The surface this binder covers is a patchwork of helix, strand and loop, where hydrophobic side chains lie among charged ones. It belongs to a heme-binding protein from an unclassified Bradyrhizobium, possibly one domain of it, and the binder is a nanobody. All structures and outcomes here are computed, and none has been checked by experiment.

Target: MSEQTRPLAYGVPITLSRAKELAGTAVNEATRRGWTFSIAITDPNGDLVYLERMDDTHLASWMIAIEKARTAARFRRPTKAFFDLVEAGRVYITTLTPGLVAVPGGVPIVEDGKIIGAIGTSGGTGEQDEIVALSAVASLT

Starting nanobody: QVQLVESGGGLVQPGRSLRLSCAASGYNLLYQELAWYRQAPGKQRELVASIDYQGITKYADSVKGRFTISRDNGKNTVYLQMNSLKPEDTAVYYCNVRLLDYWGQGTQVTVSS

Predicted starting complex, target first:
Amino acid sequence: MSEQTRPLAYGVPITLSRAKELAGTAVNEATRRGWTFSIAITDPNGDLVYLERMDDTHLASWMIAIEKARTAARFRRPTKAFFDLVEAGRVYITTLTPGLVAVPGGVPIVEDGKIIGAIGTSGGTGEQDEIVALSAVASLT
Amino acid sequence: QVQLVESGGGLVQPGRSLRLSCAASGYNLLYQELAWYRQAPGKQRELVASIDYQGITKYADSVKGRFTISRDNGKNTVYLQMNSLKPEDTAVYYCNVRLLDYWGQGTQVTVSS
């Protein structure tokens, strides 16, 4: 039997310093793989804290990265969750809020069991975006 | 440094149970899809079970109803409960973080009289 897990509560918002560290980890991972991305870090409400646009990434990527982070923060789950629902035929999920992004690459940032913000990445395929986002978040212990 | 460490393997008689654990250090398993694979001598590695961040599970047909994958994000650990073990379950079992392609070292499970 499968049960939905309860989303984590919101905590104290991420600081700029911490946001820069996470973005740096994401940029390092992208660079190691030969990829270019925009990386956005938001607070728990989904408001932008830090944005980094790597050279040569496509010009839509910064806006998409921001909206992925906002989606992940406000819904307290990776944007992959919405992607999976759309792939299962539940396209109506995209109408829940303006700007909802149902493409992988948005992930909540968690510290001490609470969501302190979210990261959004854009510039590659949805899978590539998610690899970079997950790698950055996973570096937090 | 990222490490995945499996434990709980051993030698058991058919019909008995084992519980495998895989603990991560230097790496947070939250939001990851986690899996157990196994490889018997002379065979290709095969998926046994997977669990996504929401707790949705998938199982190989050969283990359905006998094995249960679970996760404890607070302990940064994934488990495989193996009940009603059969000789054909004999293999090295590996835990895996699918998207980032991290693997543990493996733990031996041997089921024989």

Numbering is sequential along each chain, with no antibody scheme. Substituted residues are always the binder's, and the residues they touch are the target's. Each candidate is made from the current lead, initially the starting nanobody, and compared with it.

Candidate 1 has tyrosine in place of both Leu30 (CDR1), which touches the target's Val110, and Leu100 (CDR3), which touches Ile131 and Ser135. Is it predicted to be better, worse or tied?

Prediction: Far worse. No reliable pose emerges, so contacts cannot show which tyrosine is responsible.

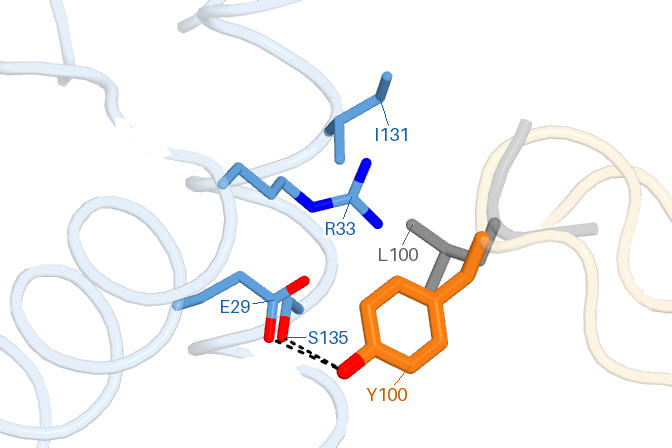
Tyrosine in place of Leu100, with target Arg33, Ile131 and Ser135; old side chains are gray, new ones orange and target residues blue. The close-ups each come from a single predicted structure, whose polar contacts are dashed; the discussion ignores those that don't recur across predictions.

Candidate 2 has leucine in place of Tyr27, serine in place of Asn28 and Leu30, and tryptophan in place of Leu99. Tyr27 and Asn28 meet the target's Ala138, Leu30 meets Val110, and Leu99 meets Glu127, Glu130 and Ile131. Is modelled binding tighter or looser?

Prediction: Looser. Trp99 reaches Lys80 and Leu134, but Ser30 leaves Val110 and binder Leu100 leaves Ile131. Lost hydrophobic packing may outweigh the gains.

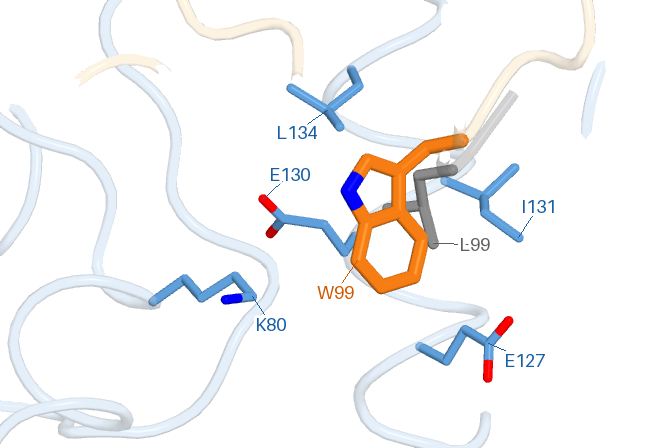
Tryptophan in place of Leu99, with target Lys80, Glu127, Glu130, Ile131 and Leu134.

Candidate 3 has asparagine in place of Gln54, which grazes the target's Glu3 and Gln4, and serine in place of Ile56, which has no lasting contact. Is computed binding lower or higher?

Prediction: Essentially the same. Neither new residue holds a contact, suggesting these CDR2 positions contribute little.

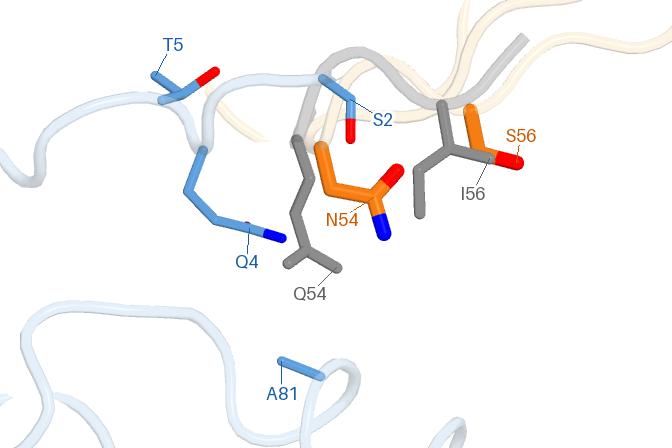
Asparagine in place of Gln54 and serine in place of Ile56, with target Ser2, Gln4, Thr5 and Ala81.

Candidate 4 has serine in place of Asn28, phenylalanine in place of Tyr31, asparagine in place of Asp52 and tryptophan in place of Tyr53. Asn28 hydrogen-bonds to the target's Ala138, Tyr31 covers Pro78, Val107, Pro108 and Val110, Asp52 is free, and Tyr53 meets Pro78 and Ala81. Should we expect a better binder?

Prediction: No, they are on par. Phe31 keeps the same partners, and Trp53 stays on Pro78. Ser28 retains the bond, which joins two backbones and needs no particular side chain.

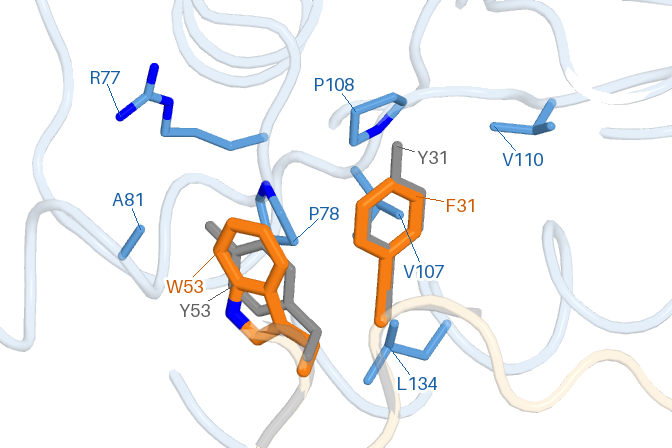
Phenylalanine in place of Tyr31 and tryptophan in place of Tyr53, with target Arg77, Pro78, Val107, Pro108 and Val110.

Candidate 5 has valine in place of Gly26, tyrosine in place of Leu30, tryptophan in place of Tyr31 and threonine in place of Ile56. Gly26 grazes the target's Thr141, Leu30 meets Val110, Tyr31 covers the patch around Pro108, and Ile56 is free. What is the predicted net effect?

Prediction: A net gain, and all four substitutions enter the current lead. Trp31 keeps the patch, adds Arg77 and hydrogen-bonds to the Pro108 backbone. Tyr30 moves to Leu8, and binder Asn28 bonds to the Val110 backbone. Tryptophan's broad ring and NH donor plausibly help, though its effect is not isolated.

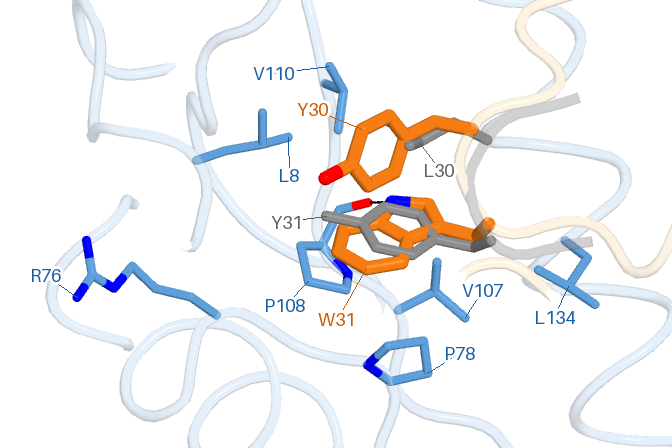
Tryptophan in place of Tyr31 and tyrosine in place of Leu30, with target Leu8, Pro78, Val107, Pro108 and Val110.

Candidate 6 has serine in place of Asn28, tyrosine in place of Trp31, and leucine in place of Tyr30 and Gln32. Asn28 bonds to the target's Val110 and Ala138, Trp31 to Pro108, while Tyr30 touches Leu8 and Gln32 touches Leu134. How does modelled binding change?

Prediction: It stays about as it is. The bonds to Val110 and Pro108 disappear, but Leu30 regains Val110 and Leu32 rests on Leu134, perhaps compensating.

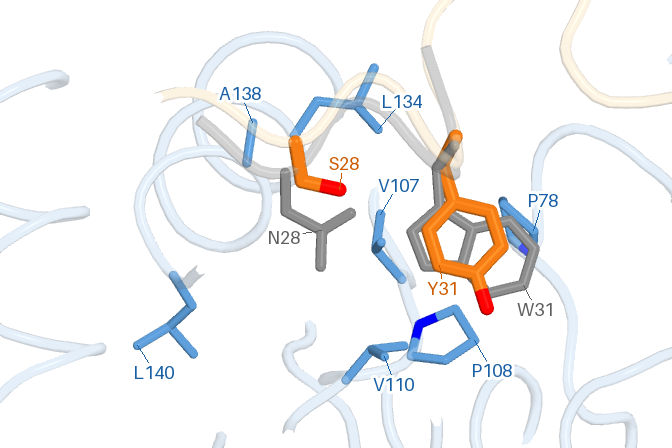
Tyrosine in place of Trp31 and serine in place of Asn28, with target Pro108, Val110 and Ala138.

Candidate 7 has asparagine in place of Tyr53, which lies on the target's Pro78, and phenylalanine in place of Leu99, which meets Glu127, Glu130 and Ile131. Is the forecast better, worse or a tie?

Prediction: Worse. Both replacements only skim the target. Asparagine offers proline no ring to stack with, and phenylalanine may fit the helix poorly.

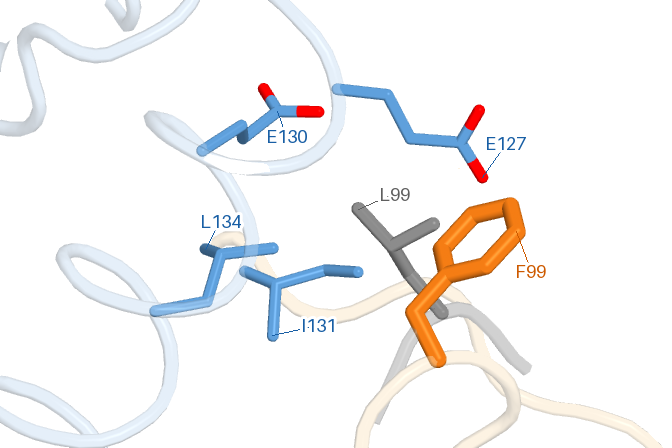
Phenylalanine in place of Leu99, with target Glu127, Glu130, Ile131 and Leu134.

Candidate 8 has arginine in place of Tyr27, tryptophan in place of Asn28, tyrosine in place of Trp31 and isoleucine in place of Leu99. The first two touch the target's Ala138, Trp31 bonds to Pro108, and Leu99 lies by Glu127. Is predicted binding tighter or looser?

Prediction: Much looser. The pose moves, Arg27 forms a salt bridge with Asp112, and Tyr31 bonds to the Arg76 backbone. These apparently cannot make up for losing the Pro108 bond and binder Leu100's contact with Ile131.

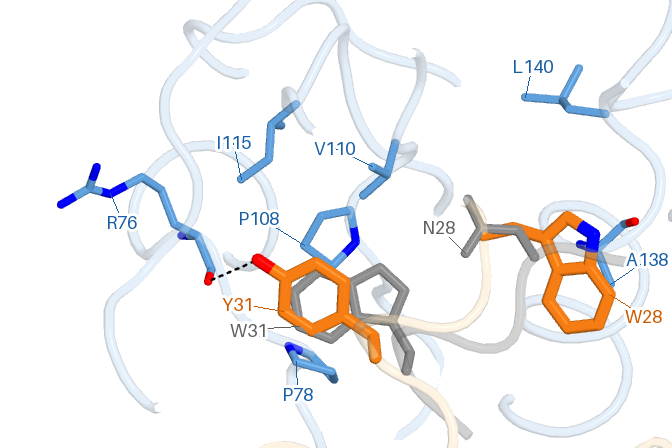
Tyrosine in place of Trp31 and tryptophan in place of Asn28, with target Arg76, Pro108, Val110 and Ala138.

Candidate 9 has threonine in place of Tyr27, which rests on the target's Ala138, and leucine in place of Tyr30, which rests on Leu8. Is computed binding lower or higher?

Prediction: Higher, and both substitutions join the current lead. Thr27 only brushes Ala138, while Leu30 returns to Val110. Binder Asn28 trades its Val110 bond for the Leu140 backbone, and binder Leu99 gains Leu134. Smaller side chains may let CDR1 settle better, but neither can take sole credit.

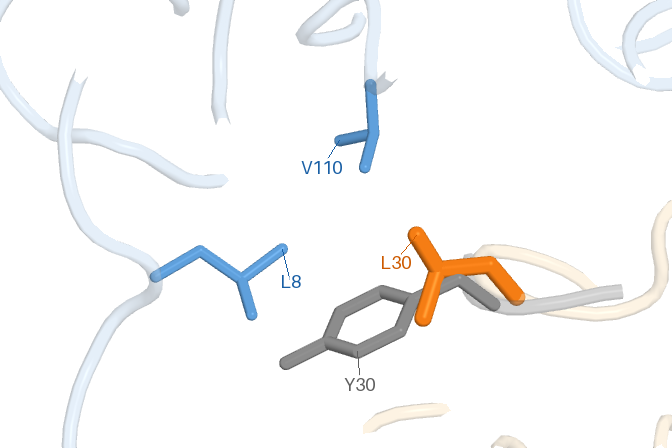
Leucine in place of Tyr30, with target Leu8 and Val110.

Candidate 10 has tyrosine in place of Thr27, phenylalanine in place of Trp31, leucine in place of Gln32 and aspartate in place of Tyr53. Thr27 brushes the target's Ala138, Trp31 and Gln32 bond to the backbones of Pro108 and Leu134, and Tyr53 covers Pro78. Is a better binder expected?

Prediction: No, a much poorer one. Phe31 and Leu32 keep their packing, but their side chains cannot hydrogen-bond, and Asp53 hardly reaches Pro78. The losses probably add up.

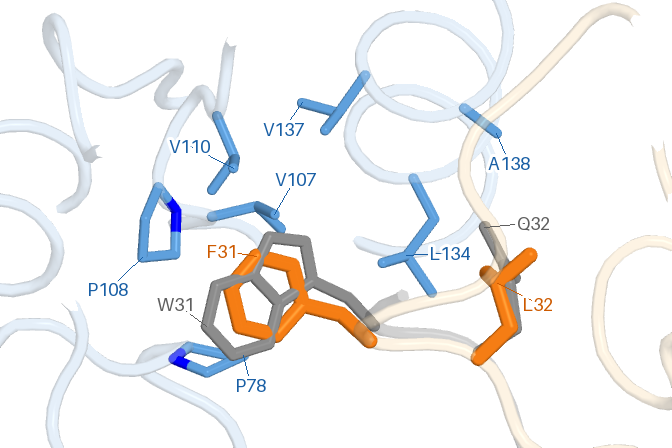
Phenylalanine in place of Trp31 and leucine in place of Gln32, with target Pro78, Pro108 and Leu134.

Candidate 11 has histidine in place of Leu100, which covers the target's Ile131, Leu134 and Ser135, and serine in place of Tyr102, which grazes Ser135. What net effect is computed?

Prediction: A large net loss. His100 keeps only Ser135, Ser102 makes no lasting contact, and CDR1 loses its bonds to Leu134 and Leu140. Polar histidine probably suits this hydrophobic spot poorly.

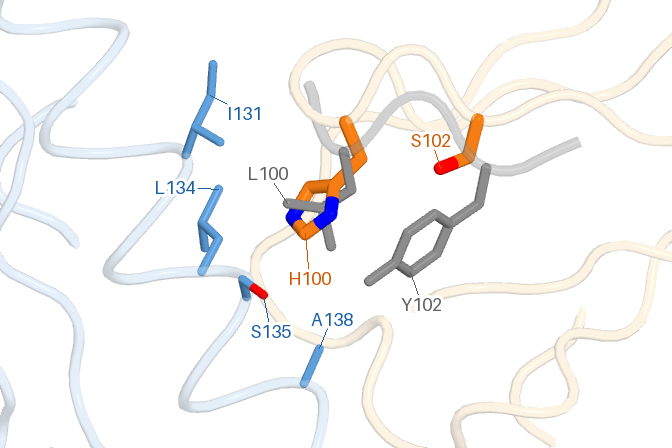
Histidine in place of Leu100 and serine in place of Tyr102, with target Ile131, Leu134 and Ser135.

Candidate 12 has methionine in place of Trp31, which bonds to the target's Pro108, and tyrosine in place of Leu99, which meets Glu127, Glu130 and Leu134. What happens to predicted binding?

Prediction: It erodes sharply. Met31 covers the patch without the bond, and Tyr99 only skims Arg33 and Ile131. As with phenylalanine, the ring at 99 seems to sit badly.

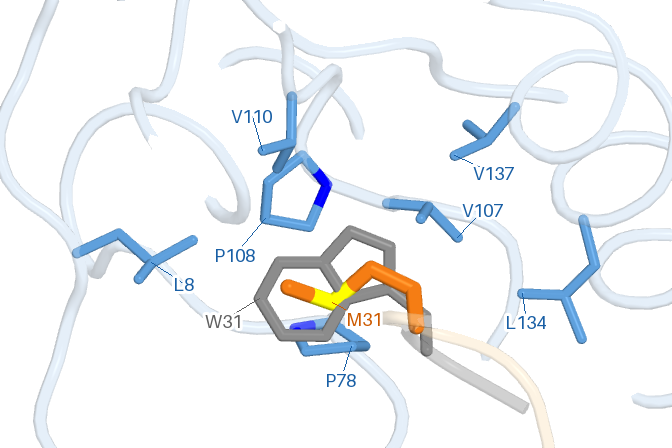
Methionine in place of Trp31, with target Pro78, Val107, Pro108 and Val110.

Candidate 13 has glycine in place of Asn28, serine in place of Leu30, valine in place of Leu100 and asparagine in place of Tyr102. Asn28 bonds to the target's Ala138 and Leu140, Leu30 meets Val110, Leu100 covers Ile131, Leu134 and Ser135, and Tyr102 grazes Ser135. Does it model as better, worse or tied?

Prediction: Far worse. The binder shifts, Gly28 loses both bonds, Ser30 and Asn102 lose contact, and Val100 keeps only Leu134. The smaller residues probably leave too little to pack.

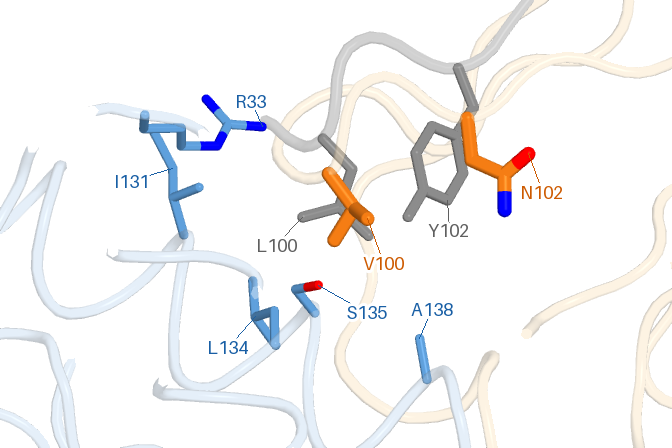
Valine in place of Leu100 and asparagine in place of Tyr102, with target Ile131, Leu134 and Ser135.

Candidate 14 has tyrosine in place of Thr27, serine in place of Asn28, phenylalanine in place of Trp31 and asparagine in place of Asp52. Thr27 brushes the target's Ala138, Asn28 bonds to Ala138 and Leu140, Trp31 bonds to Pro108, and Asp52 is free. Is expected binding tighter or looser?

Prediction: Looser. Tyr27 packs against Ala138 and Ser139, but the bonds to Pro108, Leu134 and Leu140 vanish. Candidate 4 tolerated Ser28 and Phe31, perhaps because its parent lacked these bonds.

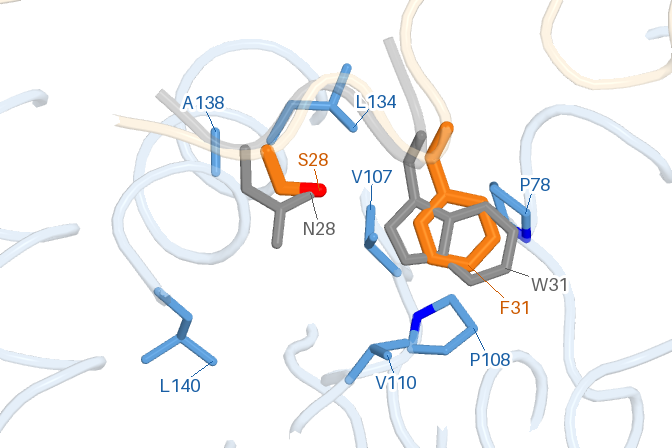
Phenylalanine in place of Trp31 and serine in place of Asn28, with target Pro108, Ala138 and Leu140.

Candidate 15 has threonine in place of Asn28, valine in place of Leu30, leucine in place of Tyr53 and phenylalanine in place of Tyr102. These touch the target's Ala138 and Leu140, Val110, Pro78 and, lightly, Ser135, respectively. Is modelled binding lower or higher?

Prediction: Much lower. Thr28 moves onto Val110, Val30 leaves it, and Leu53 leaves Pro78. New bonds from binder Thr27 to Ala138 and binder Gln54 to Asp84 apparently cannot repay the disruption.

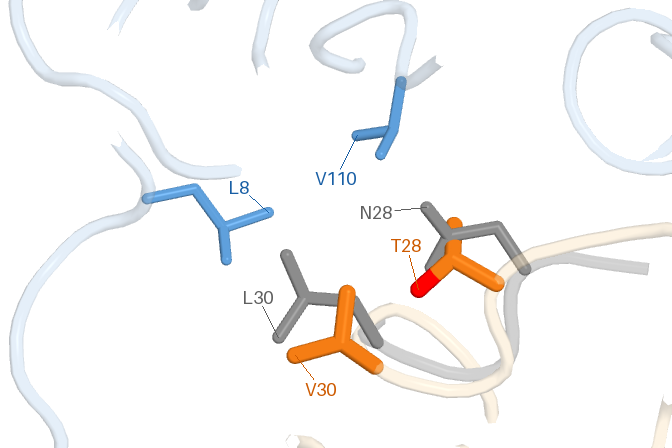
Threonine in place of Asn28 and valine in place of Leu30, with target Leu8 and Val110 and the old binder laid onto the new pose.

Candidate 16 has tyrosine in place of Thr27, leucine in place of Trp31, isoleucine in place of Gln32 and glutamate in place of Gln54. Thr27 brushes the target's Ala138, Trp31 and Gln32 bond to Pro108 and Leu134, and Gln54 is free. Is this predicted to be the better binder?

Prediction: No, it is far poorer. Its placement is too uncertain to read contacts from, though removing two hydrogen-bond donors may contribute.

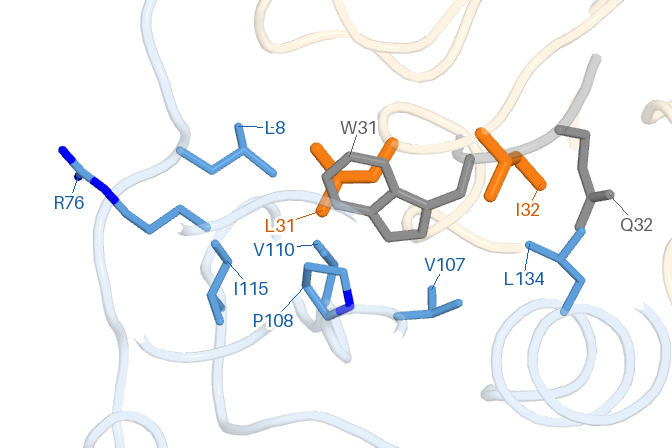
Leucine in place of Trp31 and isoleucine in place of Gln32, with target Val107, Pro108, Val110 and Leu134.

Candidate 17 has tryptophan in place of Thr27, which brushes the target's Ala138, and phenylalanine in place of Leu100, which covers Ile131, Leu134 and Ser135. What is the modelled net effect?

Prediction: A net loss. Phe100 keeps those partners and Trp27 packs against Ser135 and Ala138, yet CDR1's bonds to Leu134 and Leu140 break. The added bulk may displace that loop.

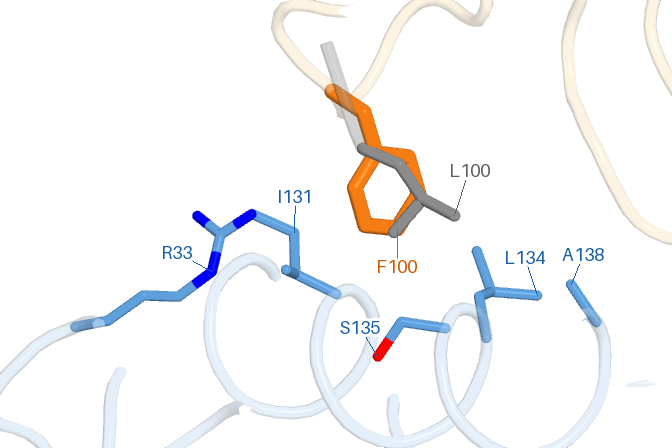
Phenylalanine in place of Leu100, with target Ile131, Leu134, Ser135 and Ala138.

Candidate 18 has tyrosine in place of Asn28, phenylalanine in place of Trp31, alanine in place of Leu99 and asparagine in place of Leu100. Asn28 bonds to the target's Ala138 and Leu140, Trp31 to Pro108, and both leucines lie around Leu134. How does computed binding respond?

Prediction: It falls steeply, leaving no dependable pose. Altering anchors in CDR1 and CDR3 together is the likely cause.

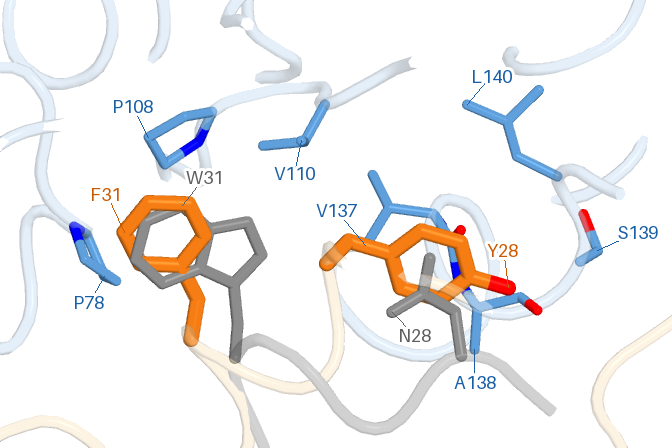
Phenylalanine in place of Trp31 and tyrosine in place of Asn28, with target Pro108, Ala138 and Leu140.

The best design overall is candidate 9, which differs from the start by Val26, Thr27, Trp31 and Thr56. It is predicted to bind far better than the start, with moderate confidence in its interface.

Final nanobody: QVQLVESGGGLVQPGRSLRLSCAASVTNLLWQELAWYRQAPGKQRELVASIDYQGTTKYADSVKGRFTISRDNGKNTVYLQMNSLKPEDTAVYYCNVRLLDYWGQGTQVTVSS

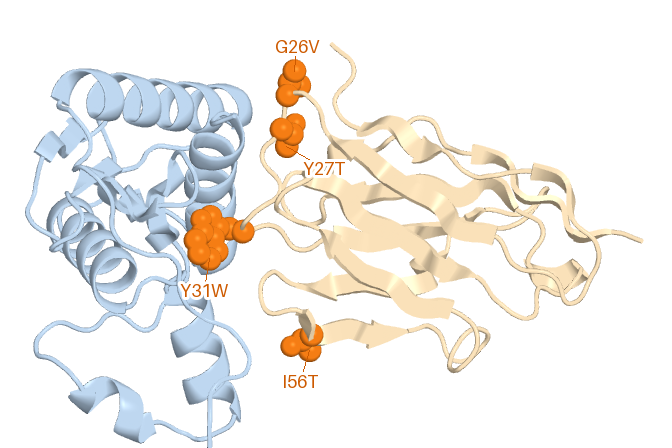
The final complex, with the target pale blue, the binder pale orange and side chains that differ from the start as orange spheres.

For this target, the predictions favor hydrophobic packing combined with hydrogen bonds to its backbone. In CDR1, that means tryptophan at 31 to cover Pro78, Val107, Pro108 and Val110 and bond to Pro108, and leucine at 30 against Val110. Asparagine at 28 bonds to Ala138 and Leu140, and glutamine at 32 to Leu134, with a small residue at 27 alongside. In CDR2, they favor an aromatic ring at 53 against Pro78, while 54 and 56 seem to matter little. In CDR3, they favor leucines at 99 and 100 along the target helix from Glu127 to Ser135.

The predictions discourage aromatic, smaller or polar replacements for those two leucines, since every candidate altering either falls behind. They also discourage serine at 30 and added bulk that costs CDR1 its hydrogen bonds. Because substitutions always come in groups, these preferences are inferred from patterns across candidates.